# Reading a nanobody interface on a PqqD family protein, one change at a time

The surface in question is a patch where a β-strand runs beside helices. The strand offers its backbone for pairing, greasy side chains form a hollow next to it, and acidic residues sit along one side. The target is a PqqD family protein from the *Bacillus cereus* group, and the binder is a nanobody that covers this patch mainly with its second loop, CDR2.

Target sequence: MIILYRINENVISTEVDGNTVLLDTKKSLYFSLDSLGKEIWTYLIEGKDIEQIRDQIYQSYEVDFDTVSKDVQSFCQALDSNGLIIREK

Starting binder: EVQLVESGGGLVQPGGSLRLSCTASGMFFSINPMGWYRQAPGNQRELAATILSAHLLAYADSVKGRFTISRDKNTVYLQMNSLKPEDTAVYYCHLYIRTRSGREEDYWGQGTQVTVSS

Predicted complex (target, then binder):
């Protein structure tokens, strides 16, 4: 089964001191992404599913497959748990 | 057994800086969310800053641009710059663990006092 997310439309991204910052317009929190987090976020905007994102990063970095898979999964789970992305059917 | 030991609190003038540290002992993984909550007298405990995953950090709007959270293995640091009297609170280290059975466990330190006053 393919896991697909979409960006929560209430979330705004901006750049602060070289970091990507996400704001939920309805919350008093902001979220900071490092460079890999920003890359994953960009792929989510492009509509890639979790496997596509994992594979894209695996091709781009000298890192083992299991590490990439766990990092992508846990990052997306944290975004979902905090309402920044929404799981599609 | 997981134990959290905070340090680095104290008294500082407005505009000053402090660096908090929290070391977790016991069995845990570096992917577990870990960070800092704070509680001022008469208020509820609120998030200040936390590492949600290796690539995702969360901050309260009230500390935007002033606080920076970081992690080195089992130790999390909170660099607090441009401190304001409103930052006066007890700061609690927090570790979140989700077990393989899906049970959620929250661990808290004993708290360290930060006081910003002239």

Binder residues are numbered sequentially along the chain shown. Structures and binding effects alike are computed, the effects by scoring modelled interfaces; nothing here was measured.

At the start, the binder's L57, Y59 and D61 pair backbone to backbone with the target's S32, Y30 and S28. The binder's L56 sits among the target's F31, L33, F75, A78 and L79, while its H55 hydrogen-bonds to the acids D34 and D71. Framework residues L47 and K64 add contacts with the target's L29 and Y30.

Each round tests one change against the best design so far, the parent. A change that is predicted to do better becomes part of the next parent.

## Round 1: Y59P

Tighter or looser binding after Y59P?

Result: Looser, by a wide margin, in the prediction. The parent stays as it was. Y59, in CDR2, pairs with the backbone of the target's Y30 and lays its ring against that residue. With P59 the model no longer settles on a reliable pose. A likely reason is that proline lacks the backbone hydrogen other residues can offer for strand pairing.

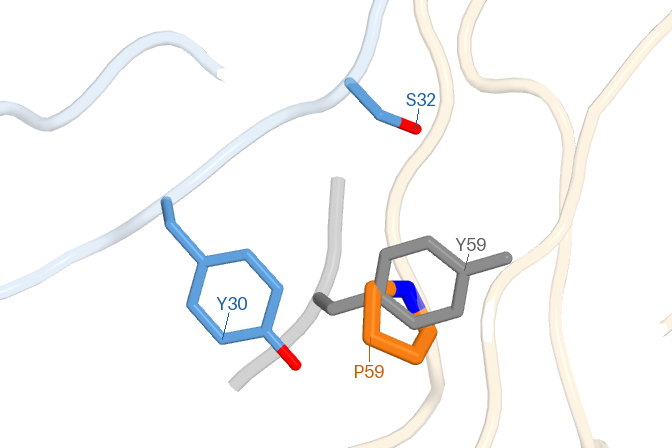
Close-up of Y59P beside the target's Y30 and S32, with the old side chain in gray, the new one in orange and the target in blue. Here and below, any dashes link polar atoms that lie close in one sampled model; the description keeps to bonds found in a majority of the models.

## Round 2: H55Y

Does H55Y impair binding of this binder to the target?

Result: Yes, binding is predicted to be badly impaired, and the parent is kept. In CDR2, H55 hydrogen-bonds to the target's D34 and D71 and also touches L36 and F75. Y55 leaves the model without a dependable placement. Histidine can carry positive charge, which suits two acids; tyrosine is larger and normally neutral, so it probably fits this spot less well.

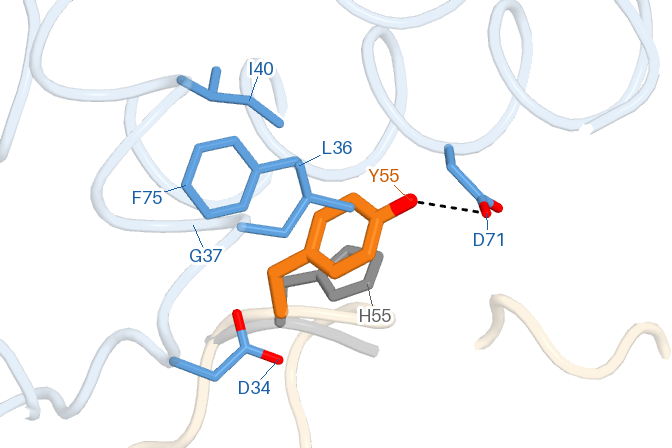
Close-up of H55Y near the target's D34, L36, D71 and F75.

## Round 3: L56G

Could you be kind and say whether after L56G the binder attaches to the target better than before?

Result: No, it is predicted to attach far less well, so L56 remains. This CDR2 leucine fills the hollow formed by the target's F31, L33, F75, A78 and L79. Glycine has no side chain to put there, and the predicted pose becomes unreliable. The simplest inference is that the lost greasy contact was holding much of the interface together.

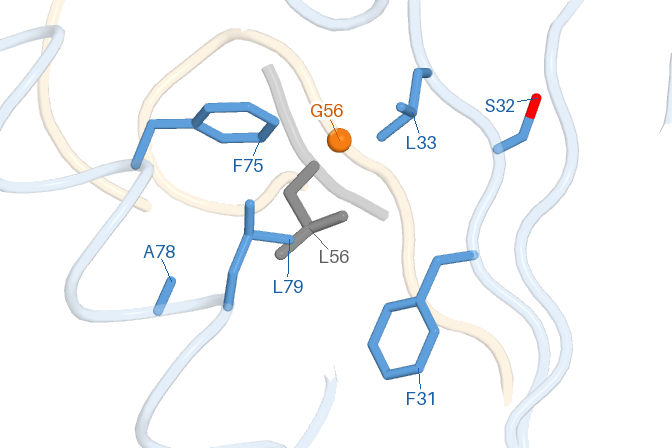
Close-up of L56G near the target's F31, L33, F75, A78 and L79.

## Round 4: L56R

Tighter or looser binding after L56R?

Result: Looser, again by a large predicted margin; the parent is unchanged. The same hollow now faces a long, charged side chain instead of a greasy one, and no trustworthy pose emerges. Arginine has plenty of bulk, so size alone would not rescue this position. Its charge is probably a poor match for such nonpolar surroundings.

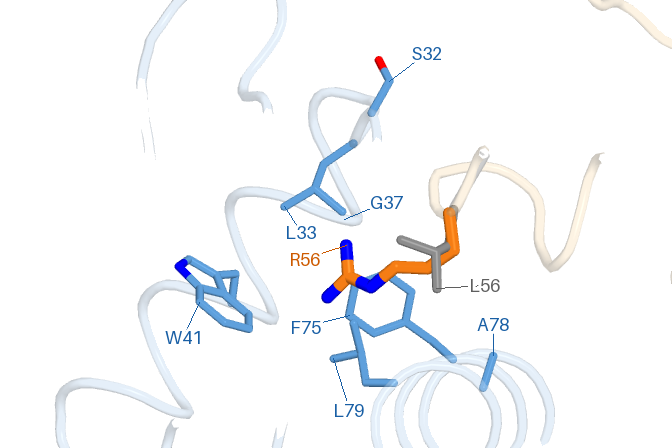
Close-up of L56R, laid onto the earlier design's pose, near the target's L33, F75, A78 and L79.

## Round 5: S53H

Does S53H impair binding of this binder to the target?

Result: No, it is predicted to improve binding, and H53 is carried forward. S53, in CDR2, makes only slight contact with the target's S74, F75 and A78. H53 rests firmly against all three, and its side chain hydrogen-bonds to S74 and to the backbone of F75. The binder's H55 also gains contact with the target's G37. A larger side chain that is both polar and aromatic plausibly suits this mixed surface better than a small serine.

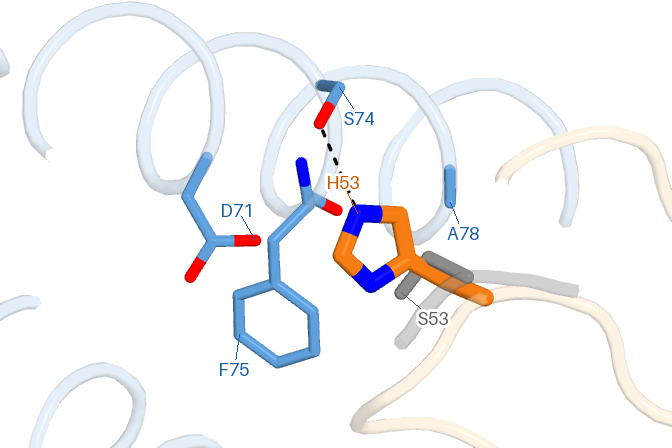
Close-up of S53H near the target's D71, S74, F75 and A78.

## Round 6: H55Y

Could you be kind and say whether after H55Y, now tested alongside H53, the binder attaches to the target better than before?

Result: No, the prediction is again far poorer attachment, and H55 stays. In this parent H55 bonds to the target's D34 through both backbone and side chain, bonds to D71, and touches L36, G37 and F75. With Y55 the modelled placement is lost once more. The better-anchored neighbor at 53 does not make up for replacing the histidine that faces the acids.

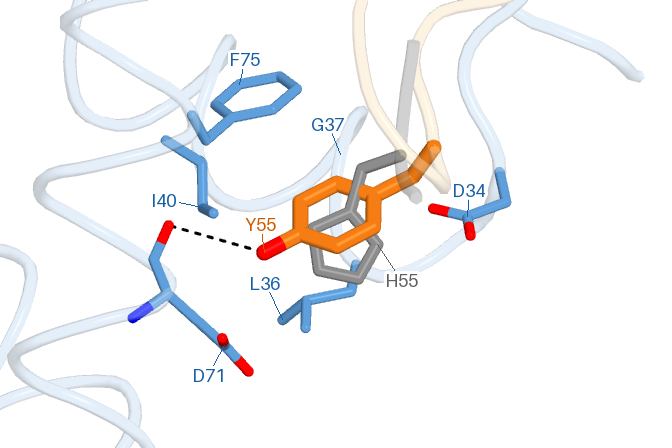
Close-up of H55Y, tested with H53 in place, near the target's D34, G37, D71 and F75.

## Round 7: Y59F

Tighter or looser binding after Y59F?

Result: Tighter, according to the prediction, and F59 joins H53 in the new parent. This change removes only tyrosine's hydroxyl. The backbone pairing with the target's Y30 remains, as does the ring's contact with that residue. The hydroxyl made no listed bond to the target, so losing it should cost little, but the contacts do not show where the gain comes from.

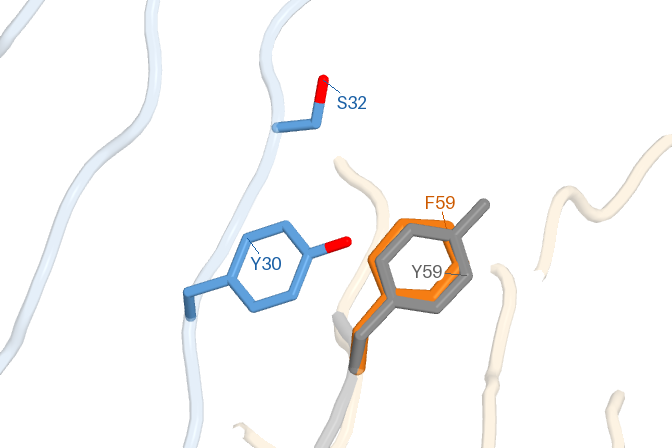
Close-up of Y59F beside the target's Y30 and S32.

## Round 8: L57V

Does L57V impair binding of this binder to the target?

Result: Yes, binding is predicted to be impaired, and L57 is retained. This CDR2 residue meets the target through its backbone, which pairs with S32. V57 keeps that pairing, and no side-chain contact with the target is recorded for either residue. The contacts therefore leave the loss unexplained.

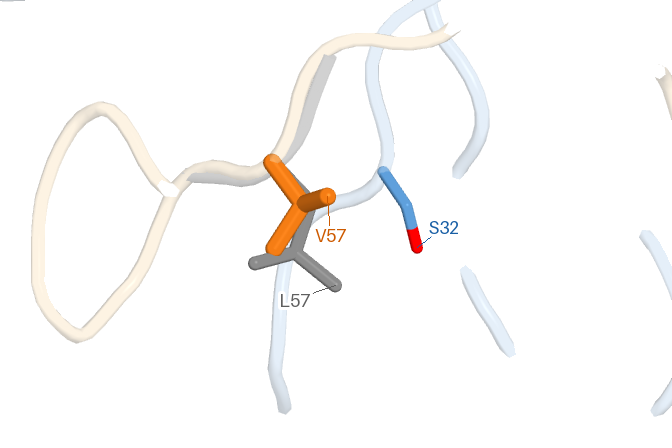
Close-up of L57V beside the target's S32.

## Round 9: H55Y

Could you be kind and say whether after H55Y, with both H53 and F59 present, the binder attaches to the target better than before?

Result: No, it is predicted to attach much less well, and the parent keeps H55. The histidine now rests against the target's D71 as well as bonding to it, while holding its bonds to D34 and its contacts with L36 and F75. Y55 again yields no settled pose. Across three different parents, the prediction favors histidine over tyrosine opposite this acidic pair.

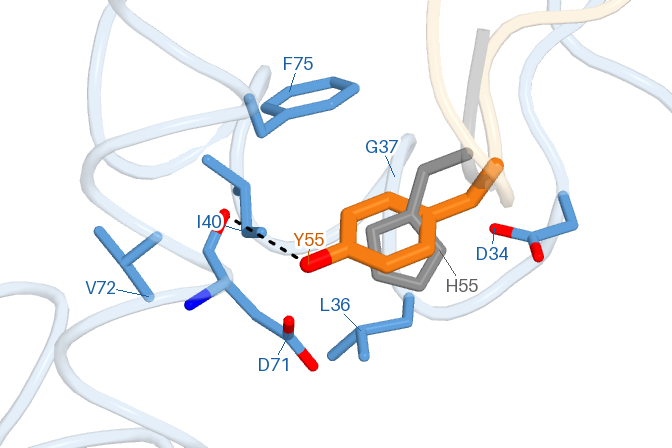
Close-up of H55Y, tested with H53 and F59 in place, near the target's D34, L36, D71 and F75.

## Round 10: R103K

Tighter or looser binding after R103K?

Result: Neither, really; the predicted binding is about the same, and R103 stays. It lies in CDR3, and neither R103 nor K103 makes a steady contact with the target. The change also swaps one positively charged side chain for another, so a flat result is unsurprising.

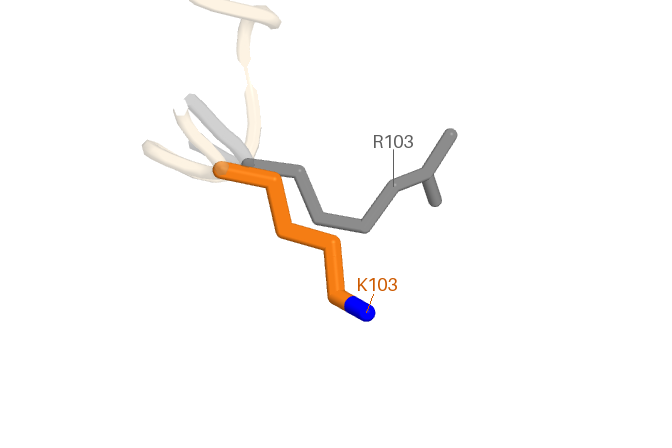
Close-up of R103K in CDR3, with no target residue near enough to be drawn.

## Round 11: L56N

Does L56N impair binding of this binder to the target?

Result: Yes, the predicted impairment is severe, and L56 is kept. In the current parent, L56 touches the target's F31, F75, A78, L79 and L84. Asparagine is close to leucine in size but polar, and the model finds no reliable pose for it. Together with the glycine and arginine rounds, this suggests that the hollow needs a side chain both bulky and greasy.

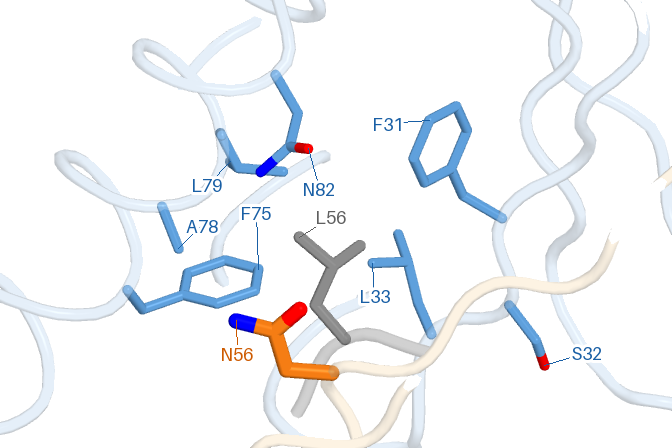
Close-up of L56N, laid onto the earlier design's pose, near the target's F31, F75, A78 and L79.

## Round 12: L57R

Could you be kind and say whether after L57R the binder attaches to the target better than before?

Result: No, about as before, in the prediction; the parent keeps L57. R57 preserves the backbone pairing with the target's S32, just as V57 did. Arginine is tolerated here while valine was not, even though the recorded contacts are identical. Those contacts cannot separate the two.

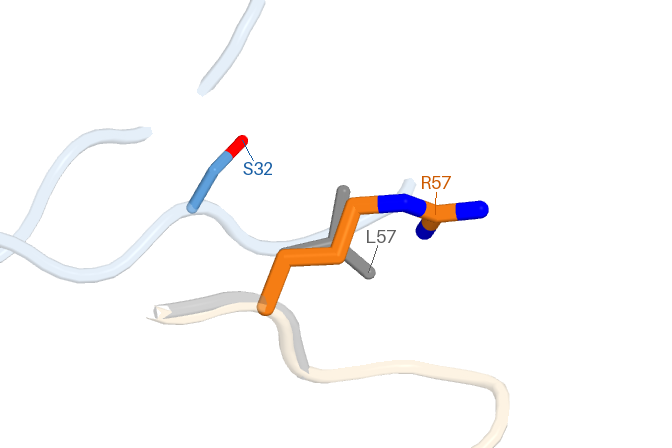
Close-up of L57R beside the target's S32.

## Round 13: H53Y

Tighter or looser binding after H53Y?

Result: Looser, and by a large predicted margin, so H53 remains. Y53 still touches the target's S74 and F75 and picks up a hydrogen bond to D71. It gives up the bonds to S74 and the backbone of F75, along with contact with A78. Nearby, H55 loses its packing against D71 and L56 its contact with L84. The new bond apparently does not repay these losses, though they may not account for the full size of the drop.

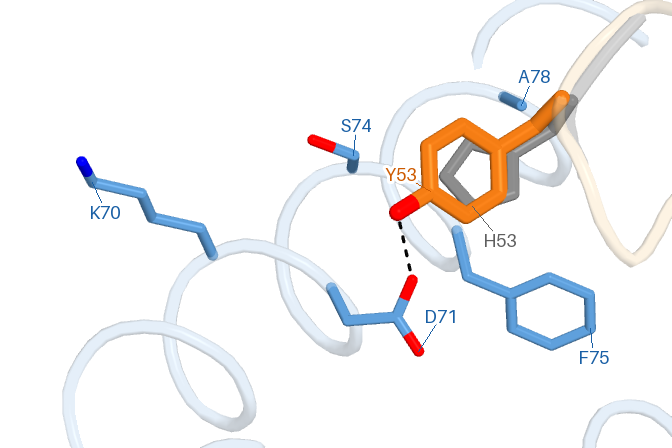
Close-up of H53Y near the target's D71, S74, F75 and A78.

## Round 14: A54P

Does A54P impair binding of this binder to the target?

Result: No, it is predicted to improve binding, and P54 is carried forward with H53 and F59. Position 54, in CDR2, only grazes the target's D34 before and after. The one recorded gain is elsewhere: the binder's I31, in CDR1, now rests against the target's S74. That may contribute, but the contacts give only a thin explanation.

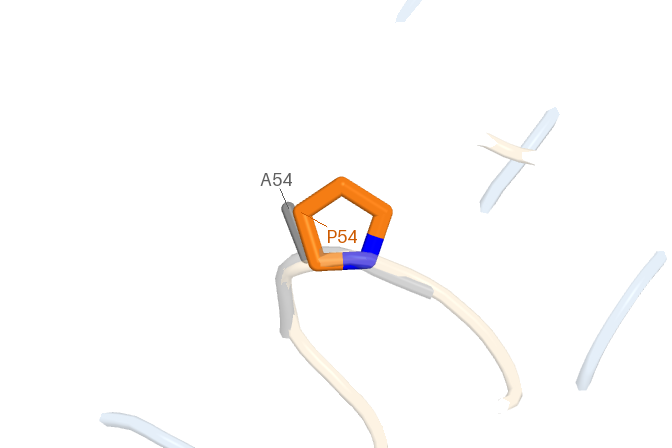
Close-up of A54P in CDR2, with no target residue near enough to be drawn.

## Round 15: F59E

Could you be kind and say whether after F59E the binder attaches to the target better than before?

Result: No, about as before, by prediction, and F59 stays. E59 keeps the backbone pairing with the target's Y30 but loses the ring's contact with it. Meanwhile the binder's D61 gains a hydrogen bond to Y30 and packs against it. That new contact may offset the missing ring.

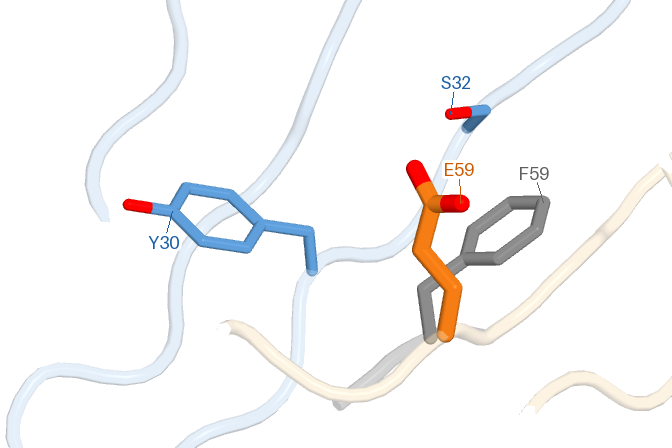
Close-up of F59E beside the target's Y30 and S32.

## Round 16: L52K

Tighter or looser binding after L52K?

Result: Neither, really; the prediction is nearly level, and L52 is retained. This CDR2 leucine touches the target's F31 and N82. K52 gives up F31 but still reaches N82, a polar residue that a lysine can sit beside comfortably. Contact with F31 seems dispensable at this position.

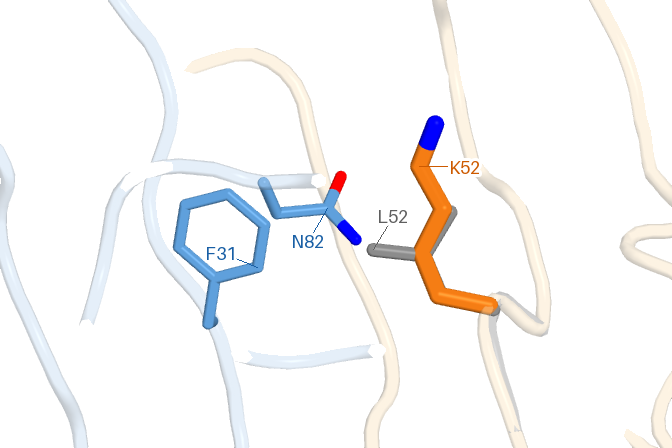
Close-up of L52K near the target's F31 and N82.

## Round 17: F59S

Does F59S impair binding of this binder to the target?

Result: Yes, binding is predicted to be impaired, and the parent holds on to F59. S59 maintains the backbone pairing with the target's Y30, but it is too small to replace the ring's contact. The binder's I31 also loses its touch on S74. Unlike the glutamate change, this one brings no recorded compensation from D61.

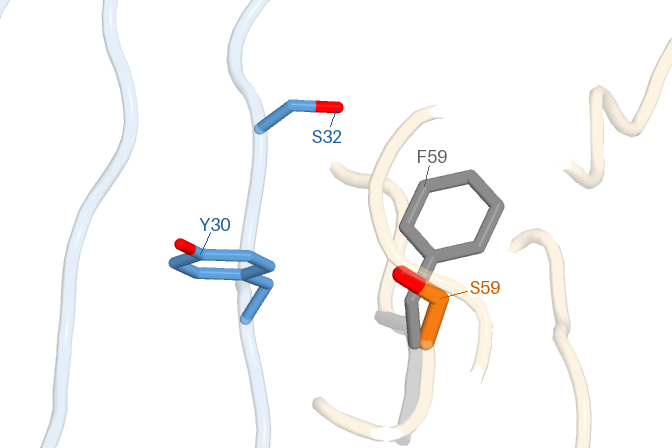
Close-up of F59S beside the target's Y30 and S32.

## Round 18: L52I

Could you be kind and say whether after L52I the binder attaches to the target better than before?

Result: No, it is predicted to attach less well, so L52 stays. I52 keeps the contact with the target's F31 but loses N82, the reverse of what lysine did. The binder's I31 also lets go of S74. Reaching N82 may therefore matter more here than touching F31, though the lost I31 contact clouds the comparison.

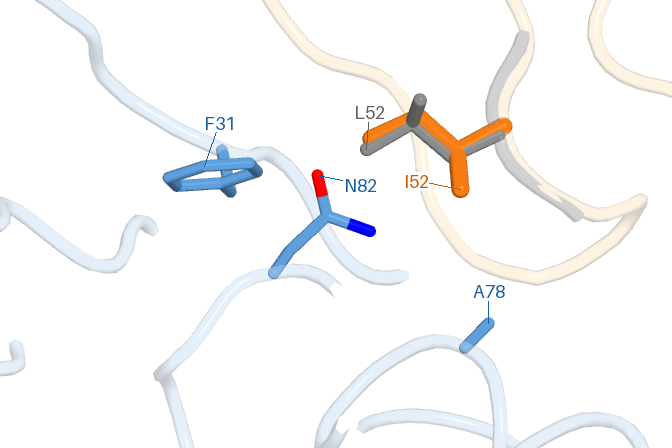
Close-up of L52I near the target's F31, A78 and N82.

## Round 19: P54E

Tighter or looser binding after P54E?

Result: Looser, in the prediction, and P54 is kept. E54 places a negative charge close to the target's D71, which is also negative, and the binder's I31 loses its contact with S74. Repulsion between like charges is a reasonable explanation for at least part of the loss.

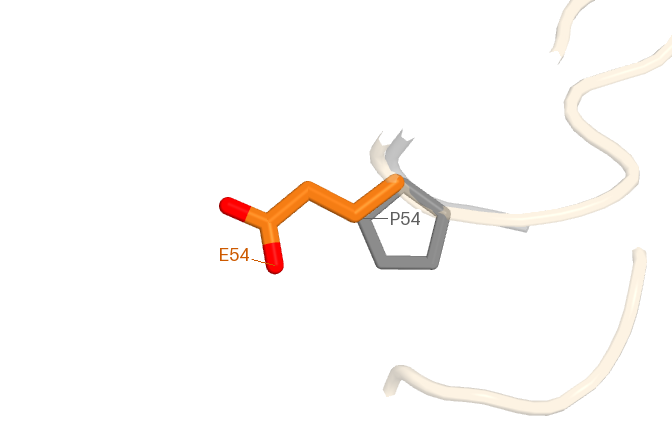
Close-up of P54E in CDR2, with no target residue near enough to be drawn.

## The best design

The overall best is the last parent, which carries S53H, Y59F and A54P. It is predicted to bind far better than the start, with a confidently modelled interface. Whether it binds in reality remains unknown.

Final binder: EVQLVESGGGLVQPGGSLRLSCTASGMFFSINPMGWYRQAPGNQRELAATILHPHLLAFADSVKGRFTISRDKNTVYLQMNSLKPEDTAVYYCHLYIRTRSGREEDYWGQGTQVTVSS

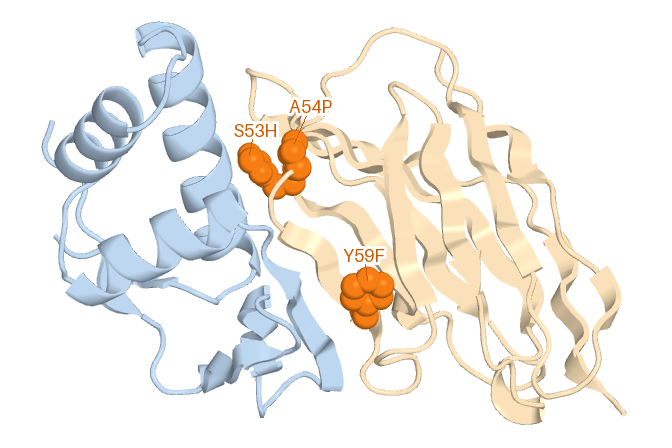
The whole final complex, with the target in pale blue, the binder in pale orange and the side chains that differ from the start as orange spheres.

## What this target wants from a binder

The predictions favor a CDR2 that pairs with the target's strand and fills the hollow beside it. Position 56 is the clearest case: it wants a bulky, greasy side chain such as leucine against the target's F31, F75, A78 and L79. Glycine, asparagine and arginine all fare far worse there.

Position 55 favors histidine facing the target's D34 and D71, and tyrosine is a poor substitute in every parent tried. Position 53 also favors histidine, which can bond to S74 and the backbone of F75 while packing beside them. Serine reaches too little, and tyrosine loses key contacts.

At position 59, keep the backbone pairing with the target's Y30 and avoid proline. Phenylalanine does best, glutamate holds level and serine falls behind. Position 57 also pairs through its backbone; leucine and arginine are predicted to serve about equally well and valine less so, for reasons the contacts do not reveal.

Position 52 seems to need reach toward the target's N82, which leucine and lysine have and isoleucine lacks. At 54, proline is favored over alanine, though the reason is unclear, and a negative charge near D71 is best avoided. CDR3 position 103 offers little leverage, since it makes no steady contact with the target.